Student: One arginine on the target, ferrous iron transport protein A from Actinomycetes, meets the starting antibody Fv through its charge, its side-chain surface and its backbone.

The target sequence is: MTHPVDLIRAVPLGTRMTVRRRIPGGFSDALGELIARSDDDCTVETRRGPVTIPLSEVSAAKQVPPPPPRRAPRRPPA

The starting Fv is: VH: QVQLVQSGAEVKKPGASVKVSCKAFGYTFTDGFMHWVRQAPGQGLEWVGWIAPRSGQTRYAQKFQGRVTMTRDTSISTAYMELSRLRSDDTAVYYCARMPIGPSGSDYSYWGQGTMVTVSS VL: DIQMTQSPSSVSASVGDRVTIACQASQSISSNLNWYQQRPGKAPQLLIYKASSLASGVPSRFSGSGSGTDFTLTINSLQPEDFATYYCQQYDWLPFTFGGGTKLEIK

Computed backbone of the complex, before any changes:
């Protein structure tokens, strides 16, 4: 419990993370860059927008590697 | 071009409430945050809080917690800040703003023109 | 809350001078600091983000440096349009906080 919160408080802003929040009936994950924090919560910039998570509800957190660098434009398979 | 247009100046008595609006143009209103920052006459800048327009989630500086409410109407790209139980030291220009946050930051910011709120008996 | 202390509170300088404005945070904020310029009667405008990165459209005579707790805004070759008040602002930790400002007066 306190280990995930300690990680969130210690990493540089911009660290790409998954932060797992306890919710009724299970868990919810936020994936993206850590863009804000306070004593009581953190904010992760996800693809669907920023999500603010109370630190008291965090069950897990981990750093996620950045995506591979882009080289040249690609046309992925349909 | 990006523009934030705020409602006009307000004169209020102590104990009243004020609601300031901020209409956004030229960007996707639901991206990022709308910040509110105030500046008392001859004084510095003070962050009041933010709203994420997509979700409606808010964060307020502790000194305003319980007196400030930030809302938005995404159908008209407009953010609102309401401050209640006004007192004379709430007299200030109130700005809505897009501000850089996070480690990469944005290389620009956009501020409304400001709304003067005067609280006097 | 993280206190941001700016110095000096005001400075008078001549066109062409080099001016340095300091900002100190009460705890480490890494490089999570912005600088704003506010001309009289206007909203603030971003000059520097992430301590040292020049915002779009800002003249190269402005520069920012520092990390941790001590930060500096430097204006090289001061111009008449640089008459304004300058604010630092941290975003490392909520609530966001501003320095008290430095009023720059052109002689």
């Amino acid at each position: 419990m306190t280990h995930p919160v300690d990680l969130i408080r210690a990493v540089p802003l911009g660290t790409r993370m998954t932060v797992r929040r306890r919710i009724p009936g299970g868990f919810s994950d936020a994936l993206g860059e850590l863009i804000a924090r306070s004593d009581d919560d953190c904010t992760v910039e996800t693809r669907r927008g920023p999500v603010t998570i109370p630190l008291s509800e965090v069950s897990a957190a981990k750093q996620v590697p950045p995506p591979p660098p882009r080289r040249a434009p690609r046309r992925p398979p349909a | 071009q990006v523009q934030l247009v705020q409602s006009g100046a307000e004169v209020k008595k102590p104990g009243a409430s004020v609601k300031v609006s901020c209409k956004a143009f030229g960007y996707t209103f639901t991206d990022g945050f709308m910040h509110w920052v105030r500046q008392a006459p001859g004084q510095g800048l003070e962050w009041v809080g933010w709203i994420a327009p997509r979700s409606g989630q808010t964060r307020y500086a502790q000194k305003f917690q319980g007196r400030v409410t930030m809302t938005r109407d995404t159908s008209i790209s407009t953010a609102y800040m309401e401050l209640s139980r006004l007192r004379s030291d709430d007299t200030a220009v109130y700005y809505c703003a897009r501000m850089p946050i996070g480690p990469s930051g944005s290389d620009y910011s956009y501020w409304g023109q400001g709304t003067m709120v005067t609280v006097s008996s | 809350d993280i206190q941001m202390t700016q110095s000096p509170s005001s400075v008078s300088a001549s066109v062409g001078d080099r001016v340095t404005i300091a900002c100190q945070a009460s705890q480490s904020i890494s490089s999570n600091l912005n600088w704003y310029q506010q001309r009289p009667g206007k909203a603030p405008q971003l000059l520097i983000y992430k301590a040292s990165s020049l915002a779009s459209g800002v003249p190269s005579r402005f520069s920012g440096s520092g990390s941790g707790t001590d930060f500096t805004l430097t204006i090289n070759s001061l111009q008449p349009e640089d008459f304004a008040t300058y604010y630092c602002q941290q975003y490392d930790w909520l609530p966001f906080t501003f320095g008290g400002g430095t009023k720059l007066e052109i002689k």

What surrounds that arginine?

Tutor: It is target R37, on a strand with I35 and A36, and light CDR3 lies against it. The heavy loops reach from target L13 to P50 and T52. Numbering runs sequentially along each chain. All structures and binding effects here are computed, not measured.

Student: Each step is compared with the parent, the best design so far. What does heavy P103Y do in CDR3?

Tutor: The modelled interaction gets much weaker. The proline rests on target L13 and G14. Tyrosine may be too bulky there, but the variant has no reliable pose to check.

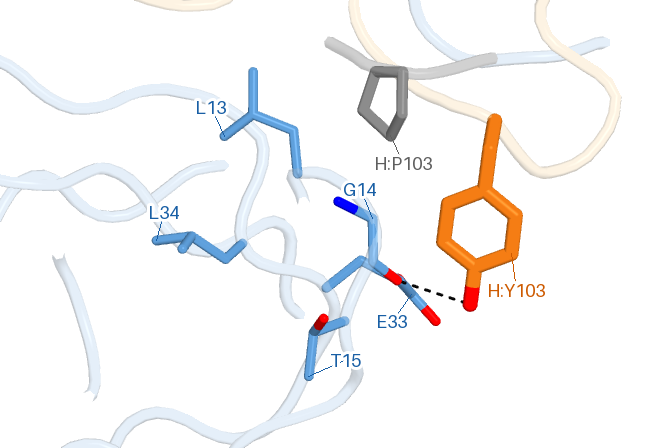
Heavy P103Y near target L13, G14 and E33, with the old side chain gray, the new one orange and target residues blue. Only one of the repeated predictions is pictured each time, with dashes for its possible hydrogen bonds; the text follows the consensus of the predictions, so the two can differ.

Student: And heavy R59Q+G102P, in CDR2 and CDR3?

Tutor: Together they weaken the predicted interaction. Heavy R59 forms a salt bridge with target D41 and a hydrogen bond to S38, while heavy G102 grazes target I35. Glutamine lacks the charge and proline restricts the backbone, but the new pose is uncertain and either edit could be responsible.

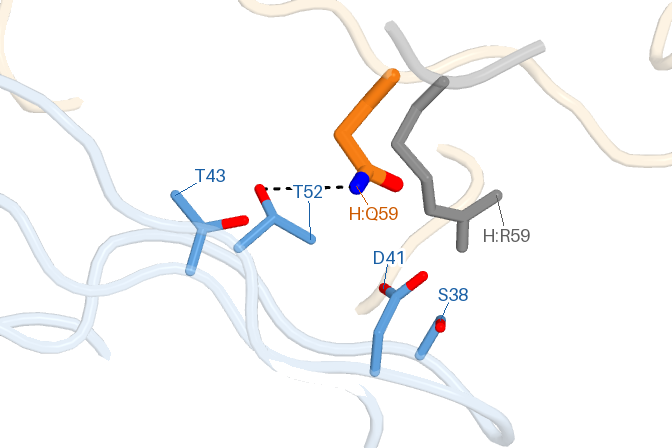
Heavy R59Q beside target S38, D41, T43 and T52.

Student: What about light N32G+D92P, in CDR1 and CDR3?

Tutor: The computed interaction is far weaker, with no dependable pose. In the parent, light N32 only brushes target L13, and light D92 pairs with target R37. Proline cannot keep that salt bridge, though this step does not separate the edits.

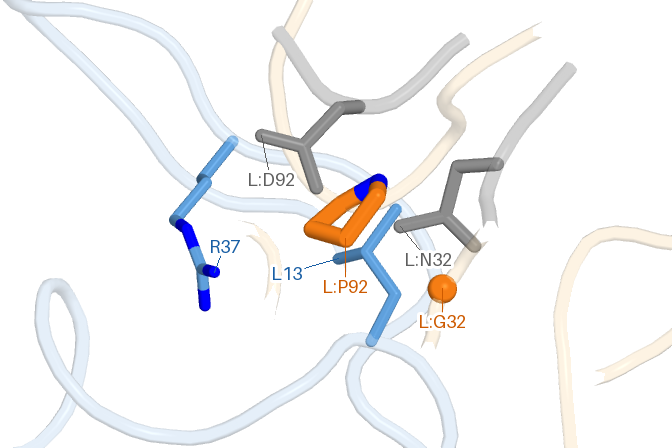
Light N32G+D92P with target L13 and R37.

Student: How does heavy G102A fare?

Tutor: It strengthens the modelled interaction and becomes the parent. Where glycine hardly reaches target I35, alanine's methyl group meets both I35 and L13, plausibly a good match for those nonpolar side chains. The pose also shifts: heavy R98 and Y108 reach target A78, and light Y91 leaves target L13.

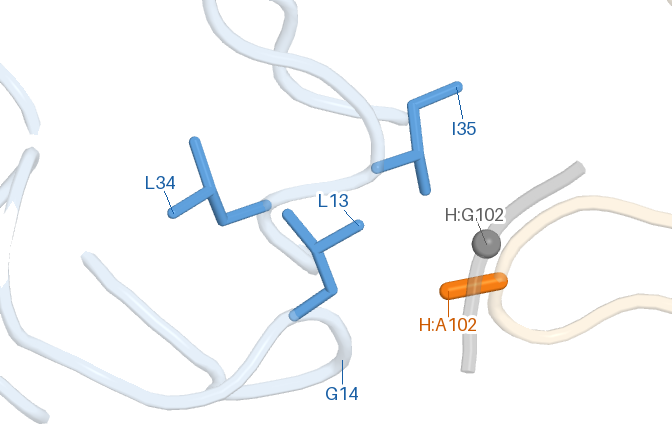
Heavy G102A among target L13, G14, L34 and I35.

Student: Farther along that loop, what comes of heavy Y108K?

Tutor: A weaker interaction is predicted. The tyrosine lies against target A78, whereas lysine finds no lasting partner, and heavy R59 stops packing against target D41. Either loss might contribute.

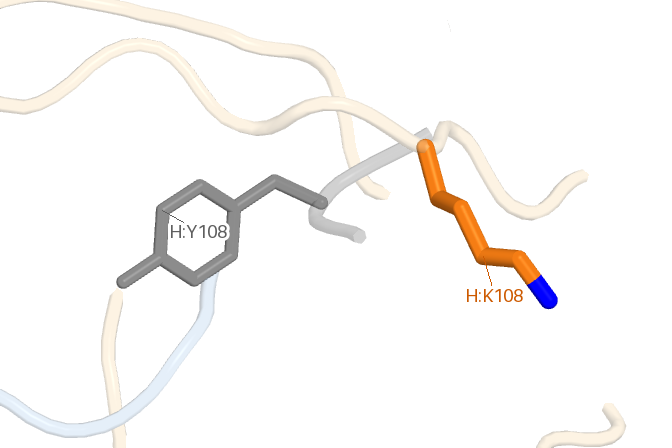
Heavy Y108K, with the old binder laid onto the new pose and no target residue close enough to draw.

Student: Back in light CDR3, what does W93N do?

Tutor: The modelled interaction weakens sharply. Tryptophan spreads over target R9, R37 and S38 and hydrogen-bonds to D39. A broad aromatic ring suits arginine side chains, and asparagine probably cannot cover them, although the variant cannot be placed with confidence.

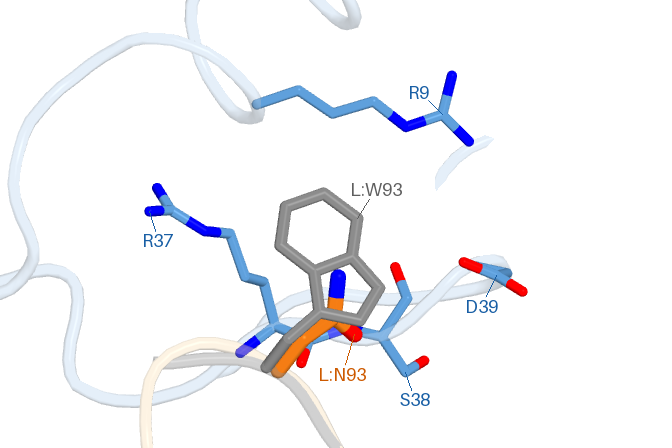
Light W93N with target R9, R37, S38 and D39.

Student: And heavy A52I, in CDR2?

Tutor: The predicted interaction gets stronger, so this edit joins heavy G102A in the parent. Alanine scarcely reaches target P50, while isoleucine sits against its ring, apparently filling a gap. As the pose shifts, heavy F33, Q57 and P103 gain packing against target T43, T52 and G14, respectively. The contacts with target A78 go, as does heavy R59's packing against target D41.

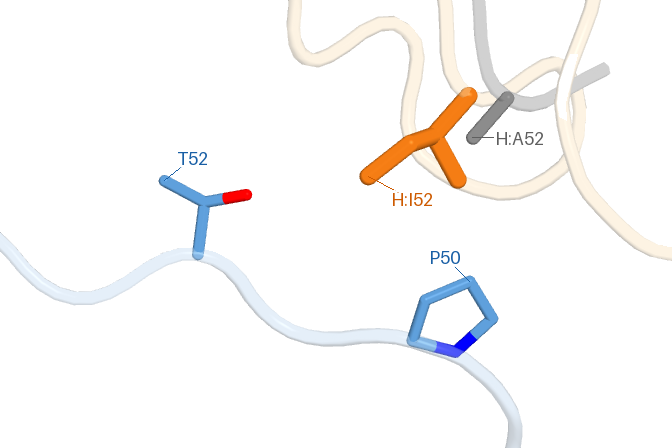
Heavy A52I beside target P50 and T52.

Student: What happens with heavy F33A, in CDR1?

Tutor: That weakens the computed interaction. Phenylalanine spans target I35, T43 and P50, and alanine keeps no steady hold on any of them. Heavy W50 picks up target T43, but this largely nonpolar patch seems to need the missing ring.

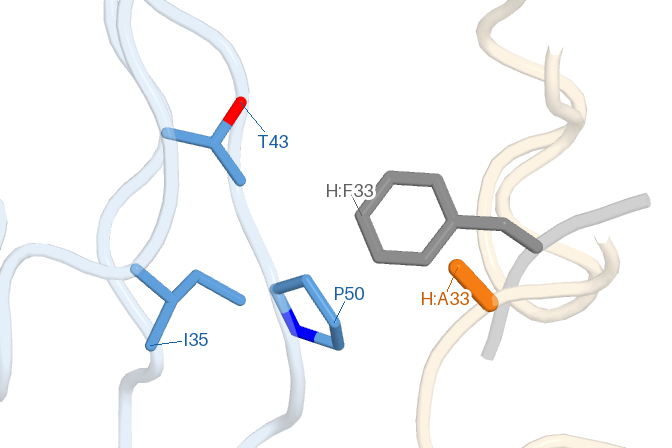
Heavy F33A facing target I35, T43 and P50.

Student: How about light N32W?

Tutor: The modelled interaction stays about the same, and the parent is kept. Asparagine now lies against target L13, and tryptophan does likewise. Heavy P103 gains contact with target I35, while light D92 loses a backbone hydrogen bond to target R37. The extra bulk brings no evident benefit.

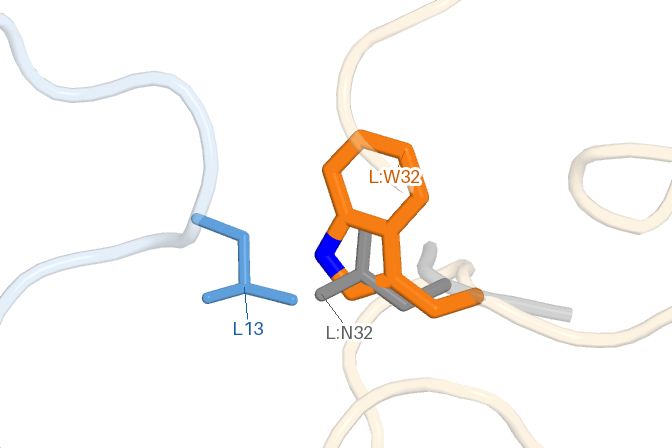
Light N32W next to target L13.

Student: What does light L94T do in CDR3?

Tutor: The interaction comes out weaker in the prediction. Threonine keeps the backbone-to-backbone hydrogen bond with target R37 and adds another bond to that backbone, but leucine's packing against target R37 and S38 disappears. The packing appears to be worth more than the added bond.

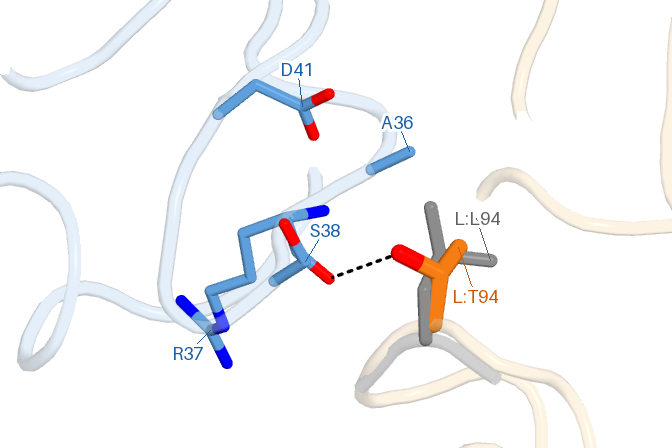
Light L94T with target A36, R37, S38 and D41.

Student: And heavy I52L + light D92W?

Tutor: The modelled interaction becomes far weaker. In the parent, heavy I52 covers target P50, and light D92 holds target R37 by a salt bridge and a backbone hydrogen bond. Tryptophan removes the charge, but no trustworthy pose emerges, and the pair alone cannot tell us which edit matters.

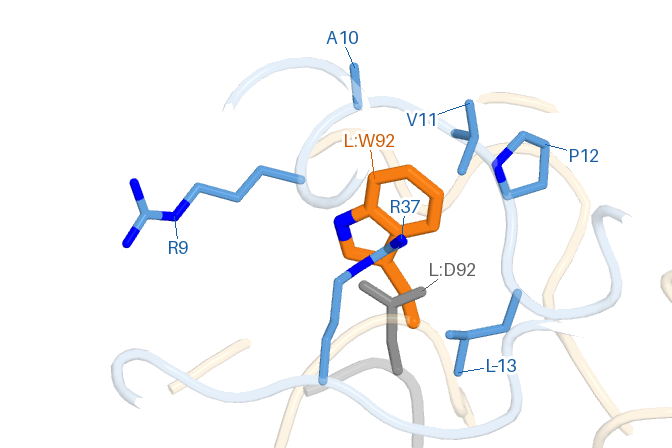
Light D92W near target R9, P12, L13 and R37.

Student: Then what about heavy I52L by itself?

Tutor: It too leaves the predicted interaction much weaker. Leucine still touches target P50, and heavy R59 regains packing against target D41. However, heavy F33 loses target T43, heavy Q57 loses its bond to the target T52 backbone, and heavy P103 loses target G14. Moving the side chain's branch point may alter how the whole Fv sits. Since this edit suffices for a large loss, the previous step says little about light D92W.

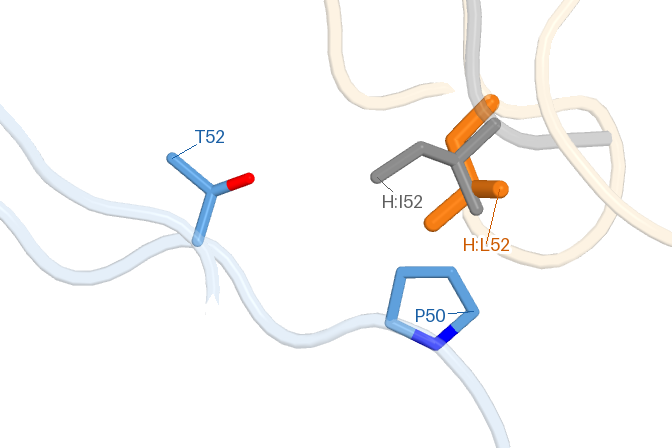
Heavy I52L beside target P50 and T52.

Student: What follows from heavy A102G + light N32I?

Tutor: The computed interaction grows stronger, and both edits enter the parent. Heavy position 102 trades alanine's packing against target I35 for a backbone-to-backbone hydrogen bond with it. Heavy P103 gains target L13, and heavy S104 hydrogen-bonds to target E33. Light I32 only skims target L13, where asparagine made fuller contact. Light D92 loses its backbone bond to target R37, and light W93 its bond to target D39.

Alanine beat glycine in an earlier parent, so the preference may depend on the surroundings, or light N32I may supply the gain. Neither edit can be credited alone.

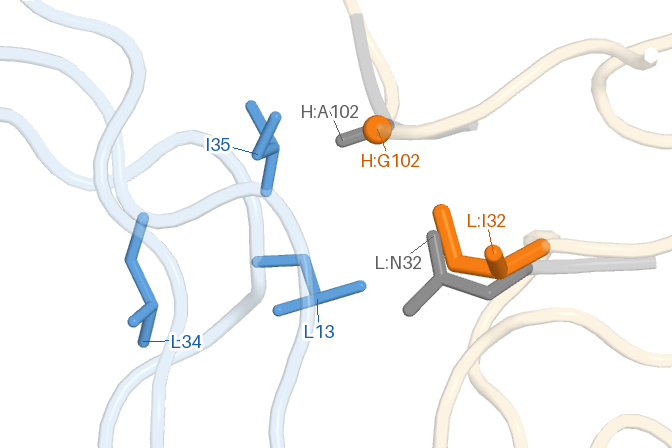
Heavy A102G + light N32I with target L13, L34 and I35.

Student: What does heavy G102I do on this parent?

Tutor: It weakens the modelled interaction. Isoleucine reaches target L13 but gives up the backbone bond with target I35. Heavy P103 moves from target L13 to E33, and heavy S104 loses its bond to that glutamate. A large side chain probably keeps the loop from lying close to the strand.

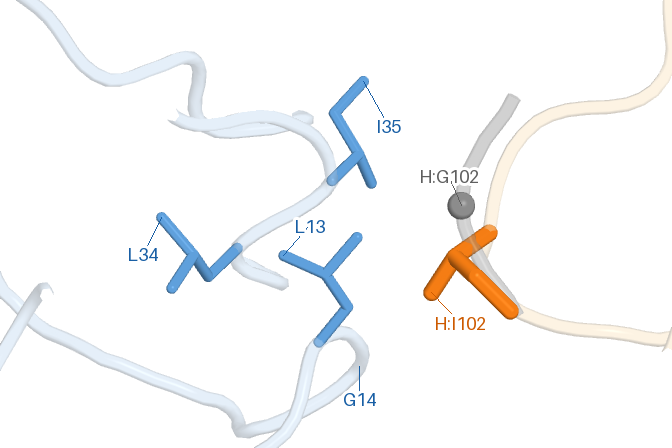
Heavy G102I among target L13, G14, L34 and I35.

Student: And heavy I101Y + light W93D, one in each CDR3?

Tutor: A much weaker interaction is predicted, without a credible pose. Heavy I101 sits at the fringe of target I35 and A36, while light W93 covers target R9, R37 and S38. Aspartate might seem suited to arginines, but it lacks the ring's surface. That reading agrees with light W93N, though the tyrosine may also contribute.

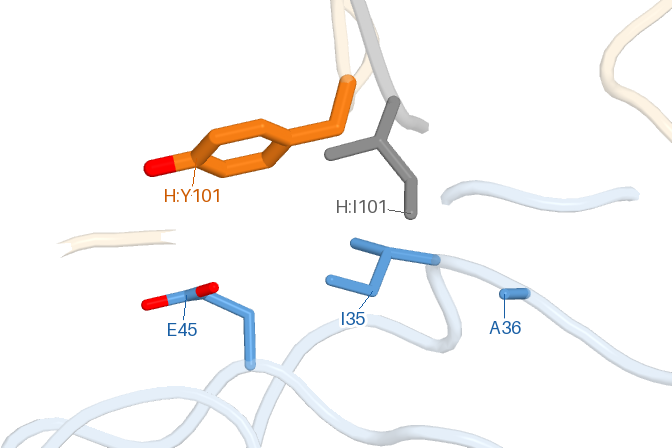
Heavy I101Y, laid onto the parent's pose, near target I35, A36 and E45.

Student: How does heavy W50Q, in CDR2, turn out?

Tutor: The modelled interaction gets far weaker. Tryptophan rests on target A36, and glutamine makes no persistent contact. Heavy R59 switches its hydrogen bond from target S38 to T43, heavy F33 leaves target P50, and heavy G102 loses its bond with target I35. The ring may therefore help position its neighbours.

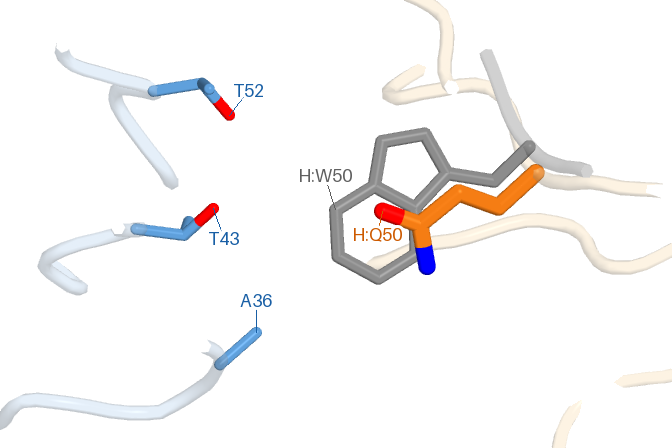
Heavy W50Q with target A36, T43 and T52.

Student: Which design ranks highest overall?

Tutor: The one carrying heavy A52I + light N32I, with heavy position 102 back at glycine. Its predicted interaction is far stronger than the starting design's, and its interface is modelled with moderate confidence.

Its sequence is: VH: QVQLVQSGAEVKKPGASVKVSCKAFGYTFTDGFMHWVRQAPGQGLEWVGWIIPRSGQTRYAQKFQGRVTMTRDTSISTAYMELSRLRSDDTAVYYCARMPIGPSGSDYSYWGQGTMVTVSS VL: DIQMTQSPSSVSASVGDRVTIACQASQSISSILNWYQQRPGKAPQLLIYKASSLASGVPSRFSGSGSGTDFTLTINSLQPEDFATYYCQQYDWLPFTFGGGTKLEIK

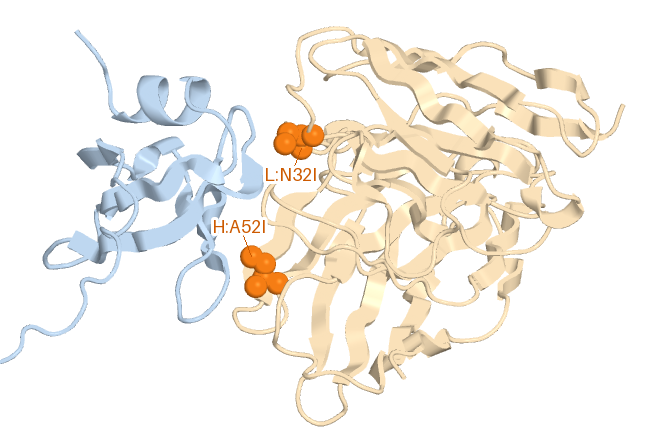
The whole final complex, with the target pale blue, the binder pale orange and the side chains of heavy I52 and light I32 as orange spheres.

Student: So what does this target want from a binder?

Tutor: Around target R37, the predictions favor a broad aromatic at light 93 and a nonpolar leucine at light 94. Over target I35, A36 and P50, they favor aromatics at heavy 33 and 50, with isoleucine at heavy 52. Heavy CDR3 does best with a small residue at 102, proline at 103 and tyrosine kept at 108. The salt bridges from light D92 to target R37 and from heavy R59 to target D41 look worth keeping, though that evidence comes only from paired edits. Light 32 seems more tolerant.

The predictions argue against stripping the aromatic rings, crowding heavy 102 or 103, trading packing at light 94 for a polar bond, and treating leucine as interchangeable with isoleucine at heavy 52.